The target is a DNA-binding protein from Brevibacterium.

Target sequence: MSYFDLRFQLKQAVNDSEAMRFGEQGFFFDSSDSVPYVTVDVSGDNAADQALYEAHRKLQADGLDVERAVPNLVTASSMANRFGVSRQAAQRWSKAESFPLPIITDGTTLWYWPDVRSWVQSERGKTTFDECQYPTLDDYTLFNAALLGAGASAA

Starting binder: SEEEEELKKERKLLIMKIRRHFNRLKELGMKDFTEEQRKEVEKYQKEFEEFEEEEDVEEEKKNLPGMKEMSKKLALIVQKILLKKRRKQ

Predicted structure:
């Protein structure tokens, strides 16, 4: 039994009324710099990559068009918040030689959350409330490639 | 029993879902909550801790519908705060 928390960039924002209606169904709408996102909860015995396809099918069934699936990335501040420690403590972790390599280092440093979670648990003995399973980065690449193929056919 | 195993599975999933709602609220920060939302979240936190600690199968079964309702109400609070932050952008 696994629980997934999967985020997608939408092609169009959802108005406030629809966002409130969808919230009861486990769809959570947010934005960053006017870019619209939705997060979908999925549970079951599926492998993590199949959970991406299931979440996408749920979004399609409700008329929500997806631009891409987005990996769970964290800054030093957001990882600190998730562990309940200071930002300075998280920054010290990130300087350890064995700490996961960041995904992005241009302007802002971003790490893949499951790698951080695993490292902190193993090397510092700290845990979080987040017991979710996550796709691999390769799973996201394959899903997004499949999404482009399907969109090209429909166009 | 099979019924007890399915109840345990359903309870576990609900606990994970509610924990994720609290985690999202923690990440969003309390400054965007109304006073009513803050009080509501604090009340739910206490009730949830009691639900997590309950070991009696009959009490777990009795309390499950209330926790499902709490999960829906927490989800709506999360969504309201997310929409409030979206409007500020």
């Amino acid at each position: 039994m696994s629980y997934f928390d999967l985020r997608f960039q939408l092609k169009q924002a959802v108005n406030d009324s629809e966002a409130m209606r969808f919230g009861e169904q486990g769809f959570f709408f947010d934005s960053s710099d006017s870019v619209p996102y939705v997060t979908v909860d999925v549970s079951g015995d599926n492998a993590a990559d199949q959970a991406l396809y299931e979440a996408h099918r749920k979004l399609q069934a409700d008329g929500l068009d997806v631009e891409r699936a987005v990996p769970n990335l964290v800054t030093a501040s957001s990882m600190a918040n998730r562990f309940g420690v200071s930002r300075q403590a998280a920054q010290r972790w990130s300087k350890a030689e064995s700490f996961p390599l960041p995904i992005i280092t241009d302007g802002t440093t971003l790490w893949y959350w499951p790698d951080v979670r695993s490292w902190v648990q193993s090397e510092r003995g700290k845990t979080t409330f987040d017991e979710c399973q996550y796709p691999t980065l390769d799973d996201y690449t394959l899903f997004n490639a499949a999404l482009l193929g399907a969109g090209a056919s429909a166009a | 029993s099979e019924e007890e195993e399915e109840l345990k599975k359903e309870r576990k999933l609900l606990i994970m879902k509610i924990r994720r709602h609290f985690n999202r609220l923690k990440e969003l920060g309390m400054k965007d909550f109304t006073e009513e939302q803050r009080k509501e979240v604090e009340k739910y936190q206490k009730e949830f801790e009691e639900f997590e600690e309950e070991e009696d199968v009959e009490e777990e079964k009795k309390n499950l519908p209330g926790m499902k309702e709490m999960s829906k109400k927490l989800a709506l609070i999360v969504q309201k705060i997310l929409l409030k932050k979206r409007r500020k952008q």

All structures here, and all judgments of whether binding rises, falls or holds, are computed rather than measured.

Q: True or false: with R20H, Q79M and R86S, the binder is predicted to bind less well than its parent, the best design so far.

A: False; it is predicted to bind about as well as the starting binder, which remains the parent. H20 replaces a salt bridge to target D5 with a hydrogen bond. M79 trades a hydrogen bond to the target's F29 backbone for packing on F28 and F29. S86 gives up target D16 and V14 but bonds to the S31 backbone. The new contacts may offset the losses.

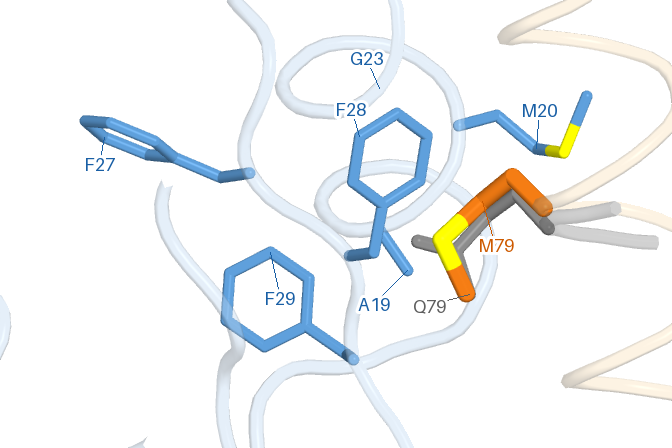
Q79M near target A19, M20, F28 and F29, with the old side chain gray, the new one orange and target residues blue. Dashes in these pictures mark polar contacts in a single prediction; the description keeps to bonds found in a majority of the models.

Q: Imagine a binder that differs from the parent only by V78L, R86H and Q89E. How would its affinity compare?

A: Its predicted affinity is lower. L78 still rests on target F28. H86 loses the salt bridge to target D16 and the backbone bond to V14, while E89 keeps a hydrogen bond to target S31 but loses the one to its backbone. Losing the bridge was tolerated in the previous step, so it probably isn't the whole explanation.

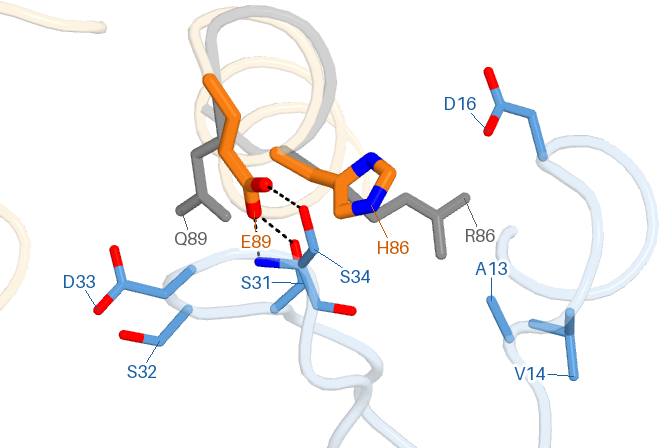
Q89E and R86H beside target V14, D16 and S31.

Q: What is the binding consequence of K17F, A75Y and R86M?

A: Decline, predicted to be steep. In the parent, K17 lies against target Y3, A75 against F28, and R86 pairs with D16. The variant cannot be placed reliably, so its contacts are unknown. Tyrosine may be too large for the alanine's space, but that substitution is not tested alone.

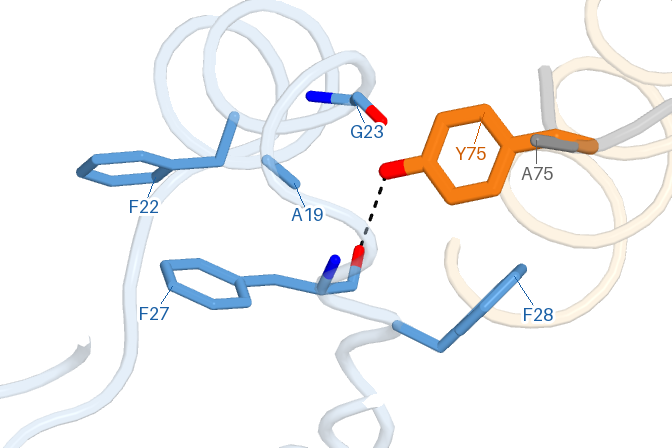
A75Y with target A19, G23 and F28.

Q: Should I expect L13I and R86K to leave binding intact, or change it?

A: Expect it to stay intact; the parent is kept. I13 covers target M1 as leucine did. K86 keeps the positive charge and the salt bridge to target D16, and the lost contacts with V14 and S31 seem to matter little.

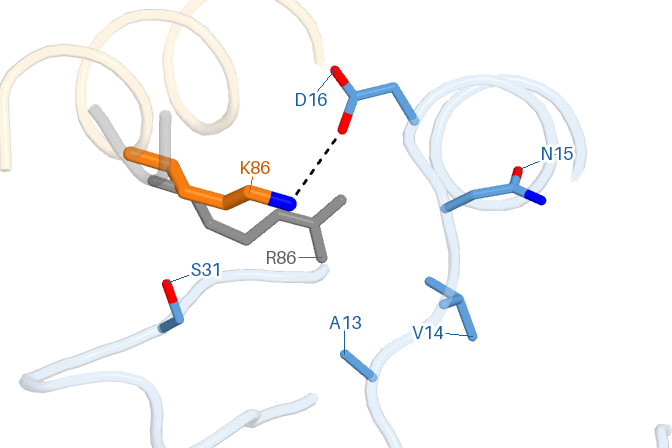
R86K near target V14, D16 and S31.

Q: True or false: K9G, K17R and H21N together weaken binding.

A: False; modelled binding is about equal, and the parent stays. G9 lets go of target M1, R17 still meets Y3, and N21 only grazes F28, where histidine packed. Neither reduced contact appears essential here.

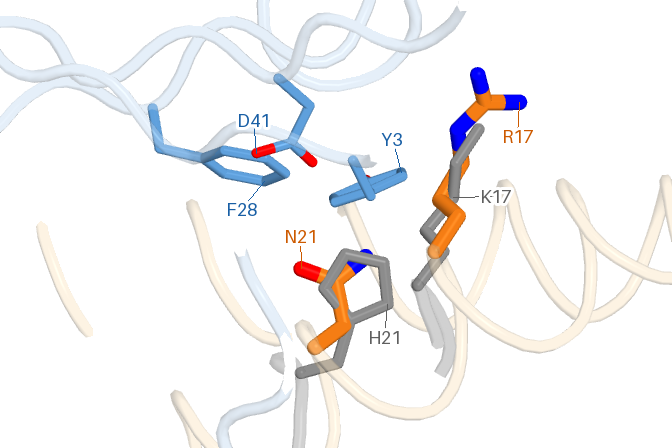
K17R and H21N with target Y3, F28 and D41.

Q: Suppose the parent acquires R19V, R20E and K26L. How would its affinity compare?

A: It is predicted to be far lower, and no reliable bound arrangement emerges. The binder's R19 and R20 formed salt bridges with target E131 and D5, while K26 only brushed N81. Removing both arginines and adding a negative charge plausibly sets up repulsion from this acidic patch.

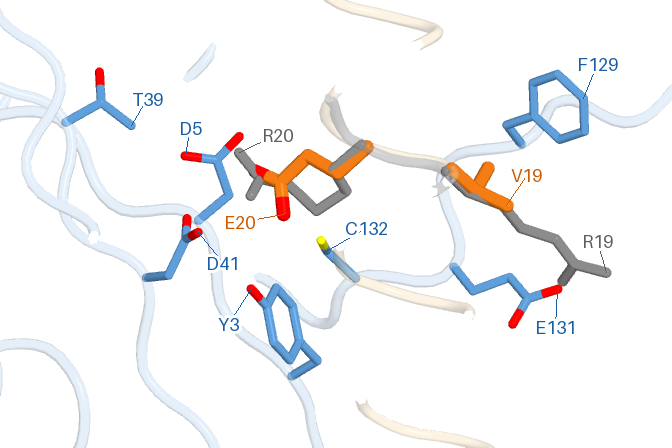
R20E and R19V, laid onto the parent's pose, near target Y3, D5 and E131.

Q: What verdict describes the effect of M16A and R20K on binding?

A: None, by prediction, so neither is kept. K20 reproduces arginine's salt bridge to target D5 and its packing on Y3 and C132. The small A16 leaves target Y3, but binder L13 now reaches that ring, perhaps compensating.

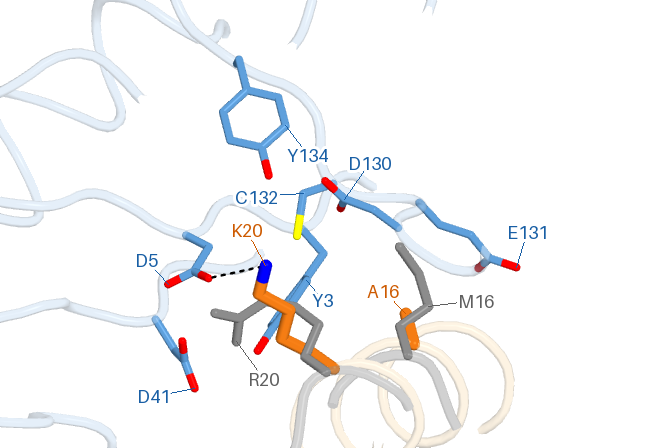
R20K and M16A among target Y3, D5, E131 and C132.

Q: Would M16H, N23Q and K72R preserve binding, or change it?

A: They change predicted binding for the better, and this variant becomes the parent. R72 forms a salt bridge with target E24, where lysine had no steady partner. H16 stays on target Y3, and the longer Q23 just reaches F129 and D130. Binder R20 gains a bridge to target D130 but leaves Y3, and binder L13 leaves M1. The added charge pairs may explain the gain, though no single substitution can be credited.

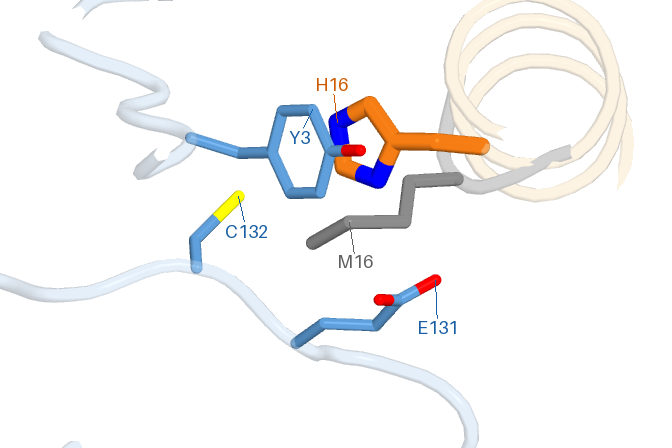
M16H beside target Y3, E131 and C132.

Q: True or false: with H21Y, Q45F and E59V, the binder no longer binds as well as the parent.

A: False; it is predicted to bind better, and all three are carried forward. Y21 keeps histidine's place on target F28. F45, on the binder's second helix, makes a new contact with target F129, plausibly burying aromatic surface, while position 59 stays out of contact. Binder R19 also settles on F129, and binder R20 shifts from target D130 and C132 to F28 and the G26 backbone.

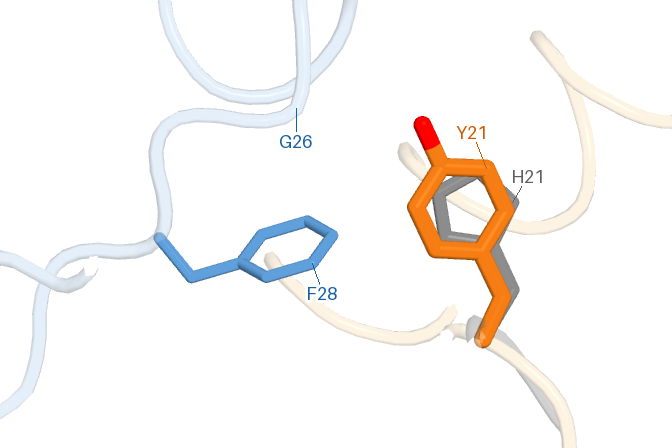
H21Y next to target G26 and F28.

Q: Imagine the parent with only R72N, L76R and Q79F changed. Where would its affinity stand?

A: Far lower, by prediction. On the binder's third helix, N72 loses target E24, and R76 loses both M20 and E24. Q79 fitted among target A19, M20, G23, F28 and F29 and bonded to the F29 backbone; F79 retains only M20. Binder A75 also leaves F28, suggesting that the helix no longer sits snugly.

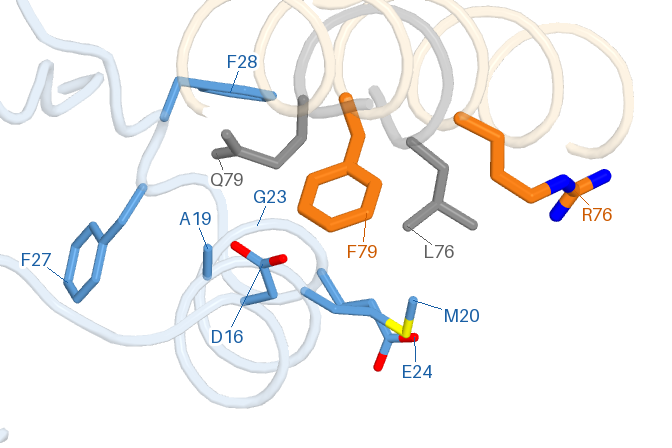
Q79F and L76R near target M20, G23, E24 and F28.

Q: Can you sum up the binding consequence of K12R, R24Y and R87E?

A: None is predicted, and the parent stays. R12 skims target Y3 as lysine did. Y24 exchanges a salt bridge to target D5 for a hydrogen bond and packing on D5 and F28. E87 puts a negative charge near target D16, formerly a salt bridge partner. That repulsion is either mild or offset by the tyrosine.

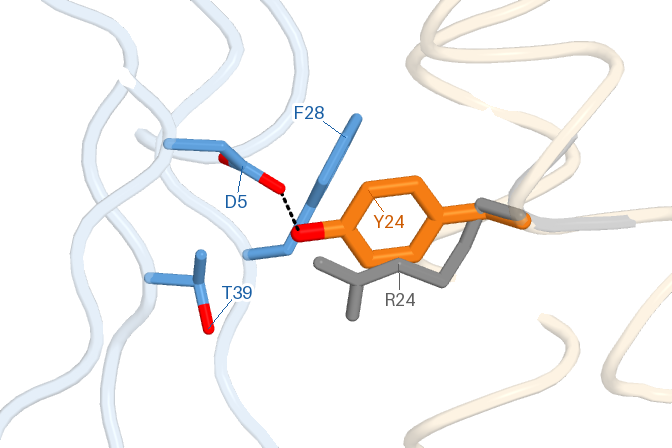
R24Y with target D5, F28 and T39.

Q: Should I expect H16L and R19K to leave binding as it is?

A: Expect a change for the better; this variant is the new parent. L16 packs against target E131 as well as Y3. K19 keeps arginine's contact with target F129 and salt bridge to E131, and also lies along E131. Binder K9 and L13 regain target M1, with L13 reaching S43 too, so the first helix seems to fit more closely.

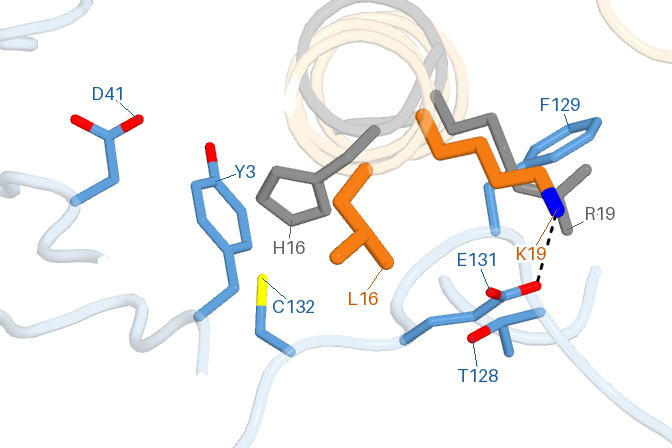
R19K and H16L near target Y3, F129 and E131.

Q: True or false: R24K, L76I and V78I leave the binder weaker than the parent.

A: False; computed binding is comparable, and the parent is retained. K24 gains a salt bridge to target D5 and firmer contact with F28. I76 keeps target E24 but loses M20, and I78 stays on F28. With a few contacts slipping elsewhere, gains and losses may cancel.

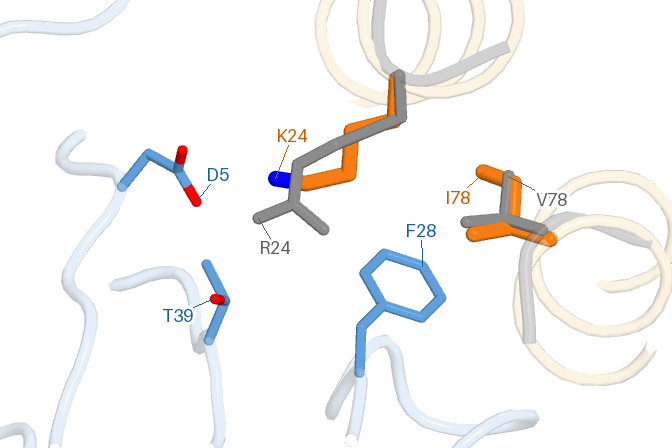
R24K and V78I beside target D5, F28 and T39.

Q: Picture the parent carrying R20Y, V78A and K80M. How would its affinity compare?

A: Predicted affinity is much lower. In this parent, R20 forms salt bridges with target D5 and D41 and hydrogen bonds to the G26 and T39 backbones. Y20 still packs there, but its only polar link is a hydrogen bond to D5. A78 and M80 keep their target partners, F28 and M20. The lost network is a likely cause, though the smaller A78 may contribute.

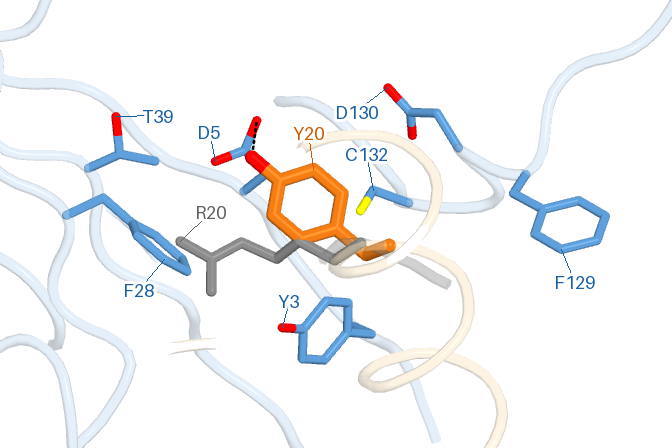
R20Y among target Y3, D5, T39 and C132.

Q: What do K9L, R20M and E27Y mean for binding?

A: Decline, by prediction. L9 still touches target M1. The binder's M20 lies against target D5, D130 and C132 without any of arginine's polar bonds, and Y27 keeps contact with target R82 but loses the salt bridge. Binder K17 also parts from target D41. Packing seems a poor replacement for these charge pairs.

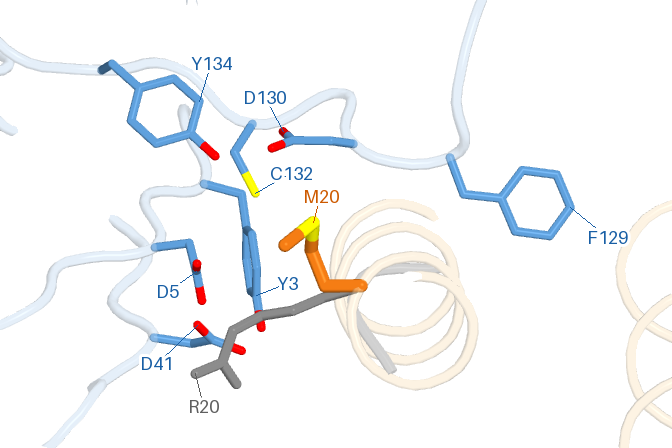
R20M near target D5, D41, D130 and C132.

Q: Will R20V, Q23L and R87G leave binding intact, or alter it?

A: They are predicted to alter it for the worse. The short V20 hardly reaches target Y3, D5 and C132. L23 cannot make glutamine's hydrogen bonds to the target's R82 and F129 backbones, and G87 drops the bridge to target D16. All three remove polar contacts, so the cost may be shared.

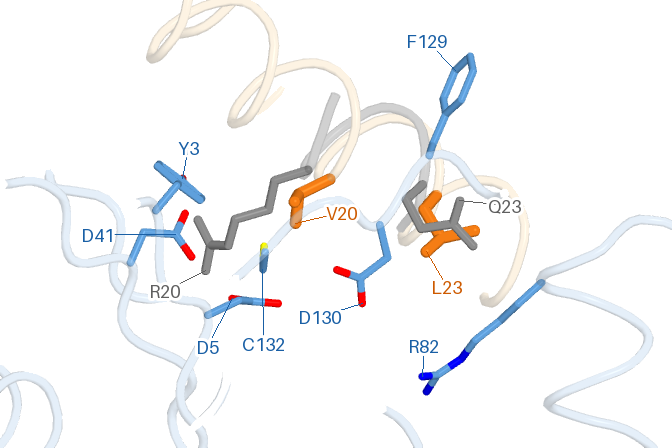
R20V and Q23L with target D5, D41, R82 and F129.

Q: True or false: with R20L and V78M, the binder falls short of the parent.

A: True; it is predicted to bind less well. M78 stays on target F28. L20 packs against target Y3, D5, D130 and C132, but cannot pair with the acids, and binder K17 again loses target D41. Every step that replaces R20 in this parent fares worse, which implicates the arginine, although it is never changed alone.

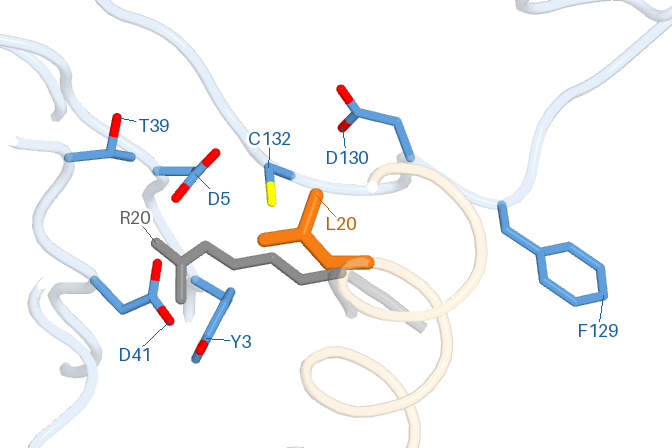
R20L beside target Y3, D5, D41 and D130.

Q: Which design comes out best overall?

A: The one carrying M16L, R19K, H21Y, N23Q, Q45F, E59V and K72R, which is predicted to bind far better than the starting binder.

Final sequence: SEEEEELKKERKLLILKIKRYFQRLKELGMKDFTEEQRKEVEKYFKEFEEFEEEEDVEVEKKNLPGMKEMSRKLALIVQKILLKKRRKQ

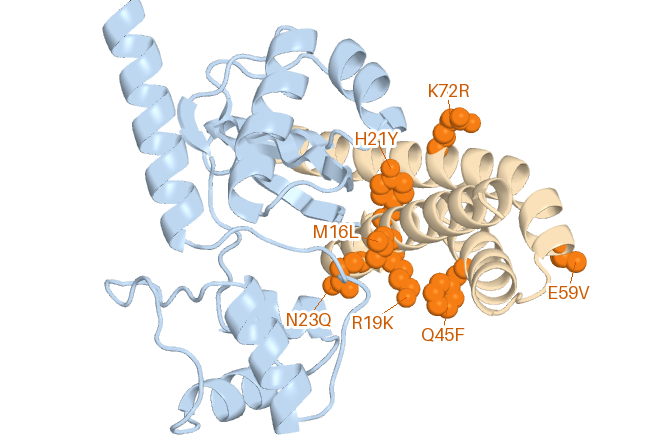
The final complex, with the target pale blue, the binder pale orange and side chains that differ from the start as orange spheres.

Q: What does this target want from a binder?

A: On the binder's first helix, the predictions favor positive side chains facing the target's acids: R20 at D5 and D41, K17 at D41, and K19 at E131. Around them, binder L16 covers target Y3, Y21 meets F28, Q23 bonds to the target backbone, and E27 pairs with R82. An aromatic ring at binder position 45 adds packing on target F129.

On the third helix, they favor a compact, mostly nonpolar face of A75, L76, V78, L82 and L83 against target A19, M20, E24 and F28, with glutamine or methionine at binder position 79. Binder R86 and R87 pair with target D16, but each bridge appears dispensable in some combinations.

The predictions argue against acidic or hydrophobic residues at binder position 20, although lysine and histidine are tolerated in the starting design. They also disfavor large rings at 75 or 79 and arginine at 76. Each of these warnings is inferred from substitutions made in groups.